The target is a PA2169 family four-helix-bundle protein from a Chloroflexaceae bacterium.

Target sequence: MDQKKLVDTLNDVIETLQDGVDGYRRAAEDAKSPELKTLFRAFADQRAGFKNEVQSVVARFGATPETSGSMAAKVHRGWLDLKKTFAERNDEAILEECANGDEVALHTYDSALDNTDLPADVRTLLQAQRVAVQEAHDRVEALEARMD

Starting antibody Fv, with VH and VL each numbered sequentially: VH: DVQLQESGPSLVKPSQTLSLTCSVTGDSITSTYNSWIRKFPGNRLEYMGFVTKDGVTHYNPSLKSRISITRDTSKNQYYLDLNSVTTEDTATYYCANKKLLYWGQGTLVTVSA VL: DIVLTQSPATLSVTPGNSVSLSCRASQSVGINLHWYQQKSHESPRLLIKYIYLRESGIPSRFSGSGSGTDFTLSINSVETEDFGMYFCQQSRRKKWTFGGGTKLEIK

This is the structural model for those sequences.
């Protein structure tokens, strides 16, 4: 087991989860619908909880977990072309951007789960988190589809 | 493994309705978006429309008066009906799902008298 | 409607060299830009989604970049299996459109 590769994999997940926290919090601030505000806050809290779980795994390996979003090497992918969308305060457009952010998050989980050297308990954790993120994404897509 | 297969007529007369079936195996059509795309002679692709997981349809505005996409979840099939066809509707028709991740082989439909 | 303009229409390259294919959108599509390959007698194949996310099984020589309205597909060290048509597609606002394509052919 390559501990450096494992920690790098987990920090990529942490980075994506922080992007999700930031994205859903901003979506909650800017959405018009009170029901969407409540849902988006719940999803932000979910991602924060998942982030804490993965950070705890990194700490158990004696490494310093990542604490920030994806600012270091790549643009904030998937979430934050939201400044223009949120300025218009259009709930359909906000839902579309959230769905896109979830697609990027799910891709990050799939890339992490391609690491065949993941310890079994870590793999189980990431798989469970991925299922929950997929369910949140499905909810967001269903809401977007109904806003015709 | 997800597989999609188009079926239907290869020749349709002008003014008739073009009807195609997409048969899906390896996944449920209610688990993803299900789409129709066509490729004209000269390699131009046109997105025709899709049906969402919940059965909501969205159509290319240029086709909206003529297109219908429906599905039968018990057969795991979805369908394209294109009304009032002209020779300009001659194309290879593809079905695709998972937001255009998996594609059928395509079926050439010629519209001629 | 969002128009996607791909250039060049045809690109001739010797295997082993690198190329870049351009896609320009008539208005911002955010991250909703995807790349497909279509070889003769085959269906389109998704290469890159959301500007830069390589689909599973796609070789690392393919990469995507860009933002907003200007997007690039890069192929490092083109292999003979890479020749064919390349299309961009945008998925913003349920009004999905394709670019006109770039034909990549052997020089």
């Amino acid at each position: 087991m390559d501990q450096k590769k494992l920690v790098d994999t987990l920090n990529d997940v942490i980075e994506t989860l922080q992007d999700g926290v930031d994205g859903y919090r901003r979506a909650a601030e800017d959405a018009k619908s009170p029901e969407l505000k409540t849902l988006f806050r719940a999803f932000a809290d979910q991602r924060a909880g998942f982030k804490n779980e993965v950070q705890s795994v990194v700490a158990r390996f004696g490494a310093t977990p990542e604490t920030s979003g994806s600012m270091a090497a790549k643009v904030h992918r998937g979430w934050l072309d939201l400044k223009k969308t949120f300025a218009e305060r259009n709930d359909e457009a906000i839902l579309e951007e959230c769905a896109n952010g979830d697609e990027v998050a799910l891709h990050t989980y799939d890339s992490a789960l391609d690491n065949t050297d993941l310890p079994a308990d870590v793999r189980t954790l990431l798989q469970a988190q991925r299922v929950a993120v997929q369910e949140a994404h499905d909810r967001v897509e269903a809401l977007e589809a109904r806003m015709d | 493994d997800v597989q999609l297969q188009e079926s239907g007529p290869s020749l349709v007369k002008p003014s008739q309705t073009l009807s195609l079936t997409c048969s899906v195996t390896g996944d449920s059509i209610t688990s993803t978006y299900n789409s129709w795309i066509r490729k004209f002679p000269g390699n131009r692709l046109e997105y025709m429309g899709f049906v969402t997981k919940d059965g909501v349809t969205h159509y290319n505005p240029s086709l909206k008066s003529r297109i219908s996409i429906t599905r039968d979840t018990s057969k795991n099939q979805y369908y394209l009906d294109l009304n009032s066809v002209t020779t300009e509707d001659t194309a290879t028709y593809y079905c695709a799902n998972k937001k255009l991740l998996y594609w059928g082989q395509g079926t050439l439909v010629t519209v001629s008298a | 409607d969002i128009v996607l303009t791909q250039s060049p229409a045809t690109l001739s390259v010797t295997p082993g060299n690198s190329v870049s294919l351009s896609c320009r959108a008539s208005q911002s599509v955010g991250i909703n830009l995807h790349w497909y390959q279509q070889k003769s007698h085959e269906s389109p194949r998704l290469l890159i989604k959301y500007i830069y996310l390589r689909e599973s099984g796609i070789p690392s020589r393919f990469s995507g970049s860009g933002s907003g309205t200007d997007f690039t597909l890069s192929i490092n060290s083109v292999e003979t299996e890479d020749f064919g048509m390349y299309f961009c597609q945008q998925s913003r606002r349920k009004k999905w459109t394709f670019g006109g394509g770039t034909k990549l052919e052997i020089k």

All structures and binding effects described here are computed predictions, and none has been measured.

## Mutant 1

VH D54→T / VL G30→Y / VL N32→L is predicted to be strongly deleterious relative to the starting design. VL N32 hydrogen-bonds to target N100, whereas leucine can only rest against it. VL Y30 reaches target L82, and VH T54 has no steady partner. The pose shifts, breaking hydrogen bonds to target E96 and E144, and the new packing probably cannot repay these losses.

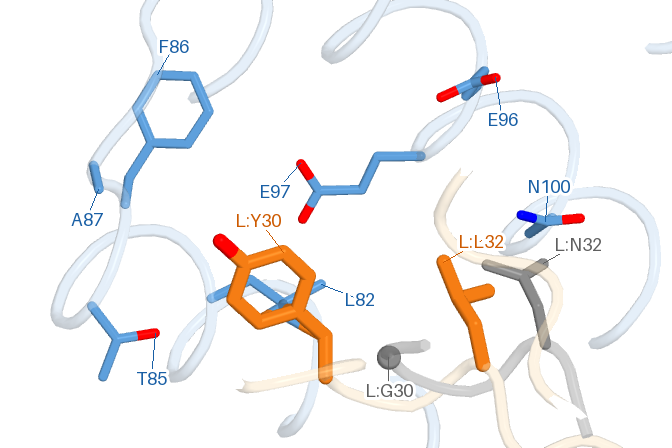
VL G30→Y / VL N32→L near target L82, E96 and N100, with old side chains gray, new ones orange and target residues blue. The close-ups each come from a single predicted structure, whose polar contacts are dashed; the description keeps to bonds found in a majority of the models.

## Mutant 2

VL Y52→W / VL L53→D underperforms in silico. VL L53 lies against target V104 and H107; aspartate hydrogen-bonds to H107 but gives up V104. The tryptophan only grazes target H76, and the pose moves. Replacing a nonpolar contact with a charge may be the cost.

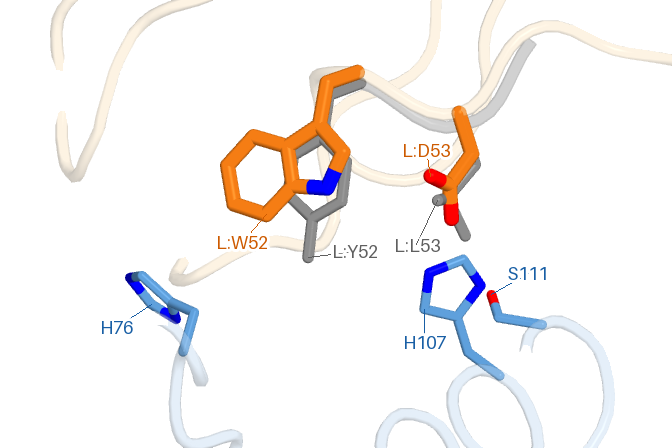
VL Y52→W / VL L53→D near target H76, H107 and S111, with the old binder superimposed on the new pose.

## Mutant 3

VH K99→E / VL G30→A / VL S91→A comes out far behind in the prediction. VH K99, in CDR-H3, forms salt bridges with target E103 and E141. Glutamate removes both and puts a negative charge beside E103. Both alanines remain marginal to the interface, so the charge reversal is the likeliest cause.

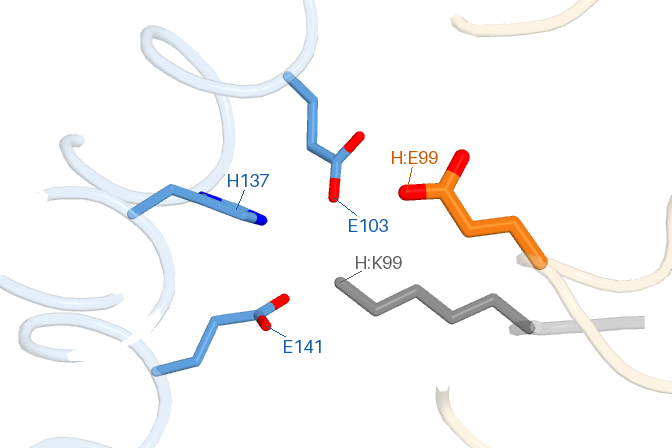
VH K99→E beside target E103, H137 and E141.

## Mutant 4

VH H58→F / VL R92→N is predicted to be deleterious. The phenylalanine settles against target D148, while VL N92 skims target E96 as the arginine did. VL K94 trades its hydrogen bond to the backbone of target E144 for a salt bridge with that residue. These contacts do not clearly explain the decline.

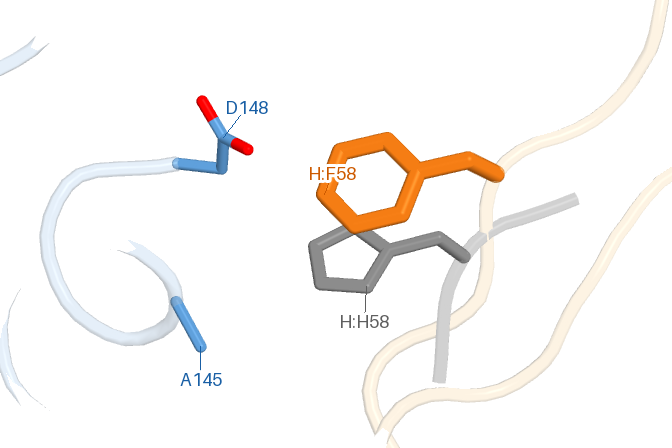
VH H58→F beside target A145 and D148.

## Mutant 5

VH K99→M / VL R93→H / VL K94→I underperforms badly in silico, and the binder can no longer be placed reliably. The two lysines had supplied salt bridges to target E92, E103 and E141. Stripping away positive charge opposite this acidic surface plausibly removes its anchors.

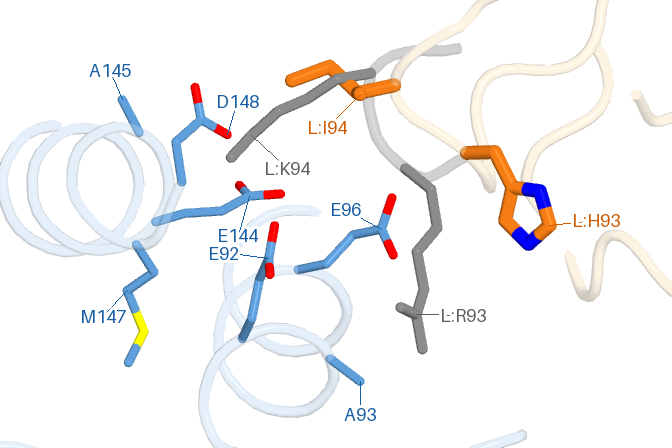
VL R93→H / VL K94→I overlaid on the earlier pose, near target E92, E96 and E144.

## Mutant 6

VL I51→A / VL R93→L is predicted to be beneficial, and both mutations pass into the current lead. In CDR-L3, leucine keeps the backbone hydrogen bond to target E96 and adds packing against target E92, A93 and E96. Even glutamates offer nonpolar surface along their methylene groups. VL position 51 has no steady contact before or after, so the leucine probably matters more, although it is not tested alone.

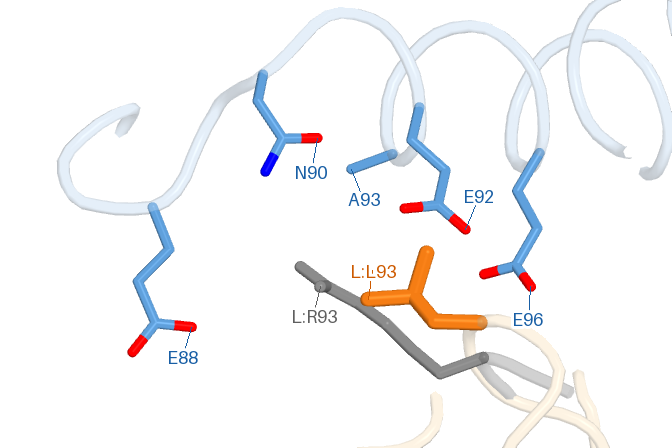
VL R93→L beside target E92, A93 and E96.

## Mutant 7

VH Y33→K / VH K99→H / VL Y50→Q falls far behind the current lead in the prediction. Histidine, shorter and mostly uncharged, loses the salt bridges to target E103 and E141. Glutamine keeps the tyrosine's contact with target E103 but not with N100, and VH K33 finds no lasting partner. A new salt bridge from VL K49 to target E103 apparently cannot compensate.

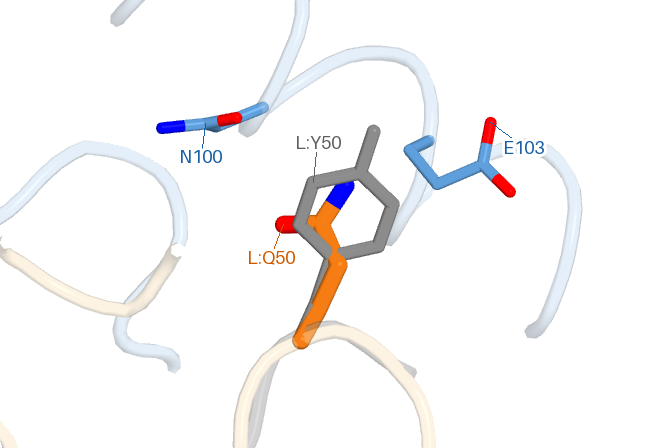
VL Y50→Q beside target N100 and E103.

## Mutant 8

For VL Y50→E / VL Y52→D / VL K94→M, the predicted effect is strongly deleterious, and no dependable pose emerges. In the current lead, VL Y50 covers target N100 and E103, VL Y52 leans on target R77, and VL K94 pairs with target E92. Swapping two rings for acids while removing a lysine probably both costs packing and repels the target's glutamates.

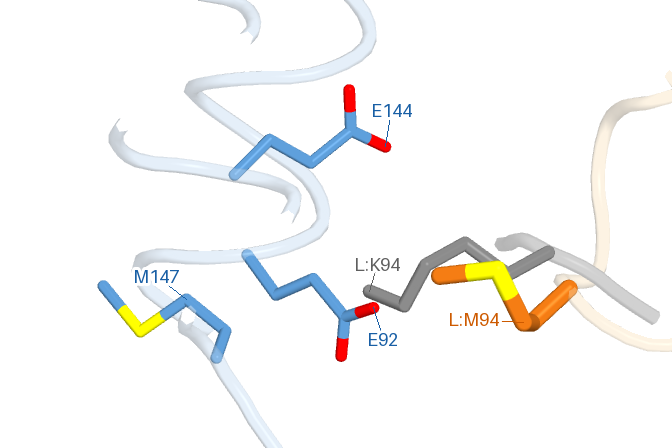
VL K94→M overlaid on the earlier pose, near target E92, E144 and M147.

## Mutant 9

VH V56→D / VL Y52→F / VL L93→V underperforms by a wide margin in silico. The shorter valine loses the leucine's contacts with target E92, A93 and E96. VH D56 has no steady partner, and its CDR-H2 neighbours let go of target A145 and R146. Either loss could be responsible. The phenylalanine is a less likely cause, since it retains target R77 and adds V104.

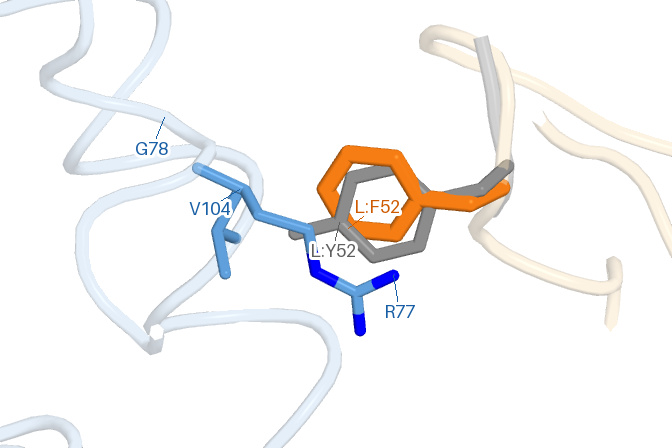
VL Y52→F beside target R77, G78 and V104.

## Mutant 10

VH K99→R / VL Y52→L / VL L93→M is predicted to be highly deleterious, leaving the binding mode uncertain. The old side chains engage target E103 and E141, R77, and the patch around A93, respectively. Arginine preserves charge and methionine preserves hydrophobicity, which suggests that shape matters too, though the lost ring at VL 52 could also contribute.

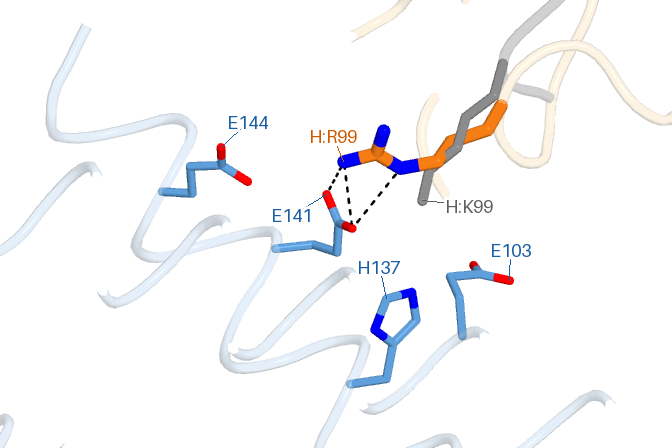
VH K99→R with target E103, H137, E141 and E144.

## Mutant 11

VL N32→R / VL Y52→Q is predicted to be neutral and is not carried forward. Arginine keeps the hydrogen bond to target N100 and adds salt bridges to target E96 and E144. However, glutamine abandons target R77, and VL Y50 slips off target N100. The gains and losses may cancel.

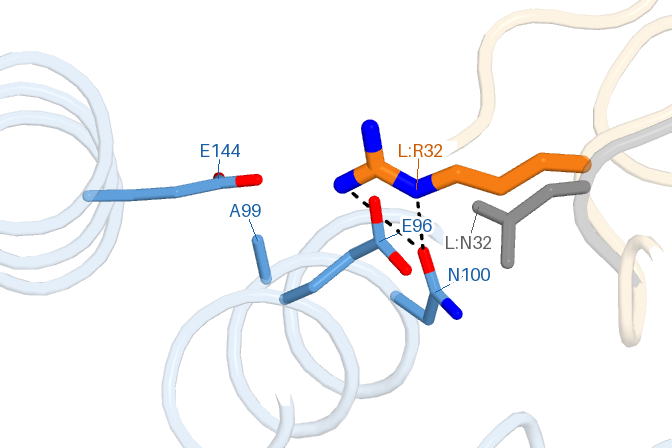
VL N32→R beside target E96, N100 and E144.

## Mutant 12

VH Y33→W / VH K53→P / VL Y52→F comes out ahead in the prediction and becomes the current lead. In CDR-H1, the larger tryptophan ring sits against target A145, which tyrosine only brushed. VL F52 still meets target R77, so the hydroxyl seems dispensable. Two salt bridges disappear, from VH K53 to target D138 and from VH K99 to target E103. Better packing, or a loop stiffened by proline, may outweigh them.

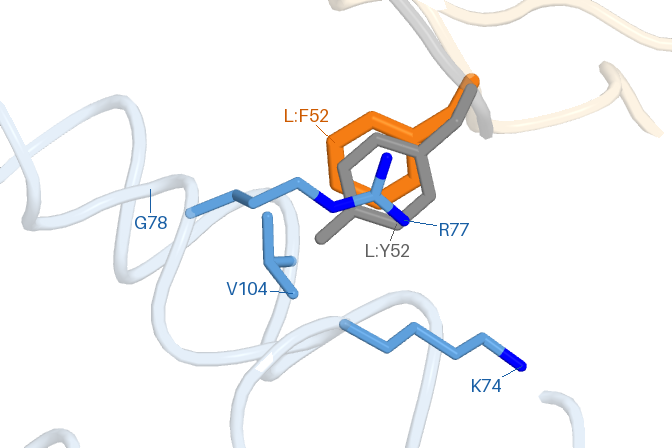
VL Y52→F with target K74, R77, G78 and V104.

## Mutant 13

VL N32→Y / VL L53→R / VL K94→N severely underperforms the current lead in silico and yields no trustworthy pose. The replaced residues provide hydrogen bonds to target E96 and N100, nonpolar contact with V104 and H107, and the salt bridge to E92. Disturbing all three sites is presumably too much, but their effects cannot be separated.

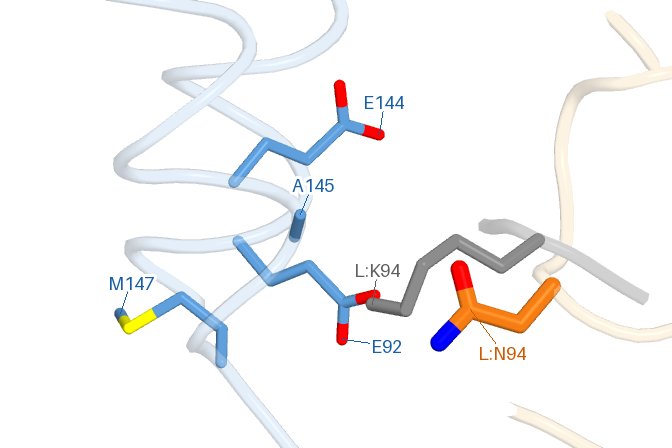
VL K94→N overlaid on the earlier pose, near target E92, E144 and M147.

## Mutant 14

VL S28→N / VL Y50→F / VL R54→E comes out about level in the prediction, so the current lead stands. Phenylalanine covers target N100 and E103 as tyrosine does. VL position 54 bonds to target H107 through its backbone, which may explain why charge reversal is tolerated. VL position 28 loses only a glancing contact with target D81.

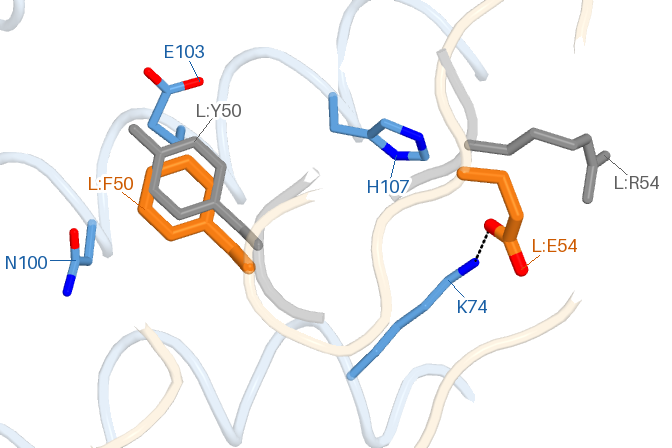
VL Y50→F / VL R54→E with target N100, E103 and H107.

## The resulting design

Mutant 12 is the best overall and is predicted to be far ahead of the start. It carries VH Y33→W / VH K53→P / VL I51→A / VL Y52→F / VL R93→L.

Final sequence: VH: DVQLQESGPSLVKPSQTLSLTCSVTGDSITSTWNSWIRKFPGNRLEYMGFVTPDGVTHYNPSLKSRISITRDTSKNQYYLDLNSVTTEDTATYYCANKKLLYWGQGTLVTVSA VL: DIVLTQSPATLSVTPGNSVSLSCRASQSVGINLHWYQQKSHESPRLLIKYAFLRESGIPSRFSGSGSGTDFTLSINSVETEDFGMYFCQQSRLKKWTFGGGTKLEIK

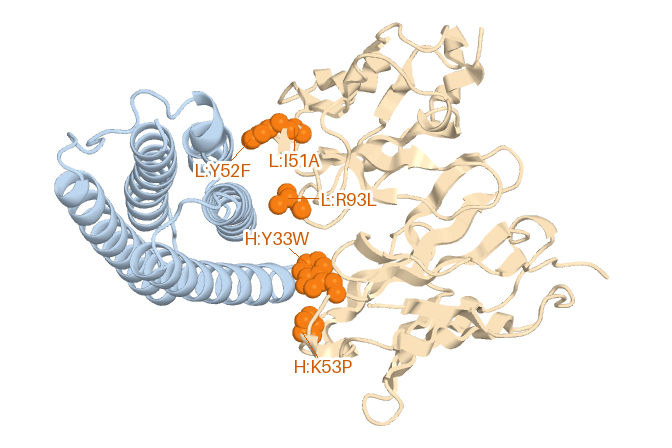
The whole final complex, with the target pale blue, the binder pale orange and side chains that differ from the start as orange spheres.

## What the target wants

The predictions favor lysines at VH 99 and VL 94, facing target E141 and E92. Every mutant replacing either falls far behind, though always alongside other mutations. Near target N100, they favor a hydrogen-bonding asparagine at VL 32, with arginine a possible alternative.

Around these anchors, the preference is for fitted packing: leucine at VL 93 against target E92, A93 and E96, leucine at VL 53 against V104 and H107, and tryptophan at VH 33 against A145. Either tyrosine or phenylalanine appears to suit VL 50, over target N100 and E103, and VL 52, against target R77.

The predictions argue against placing acids beside target E103, removing the anchoring lysines or shortening VL L93. They also caution against assuming that a side chain of similar chemistry will fit equally well.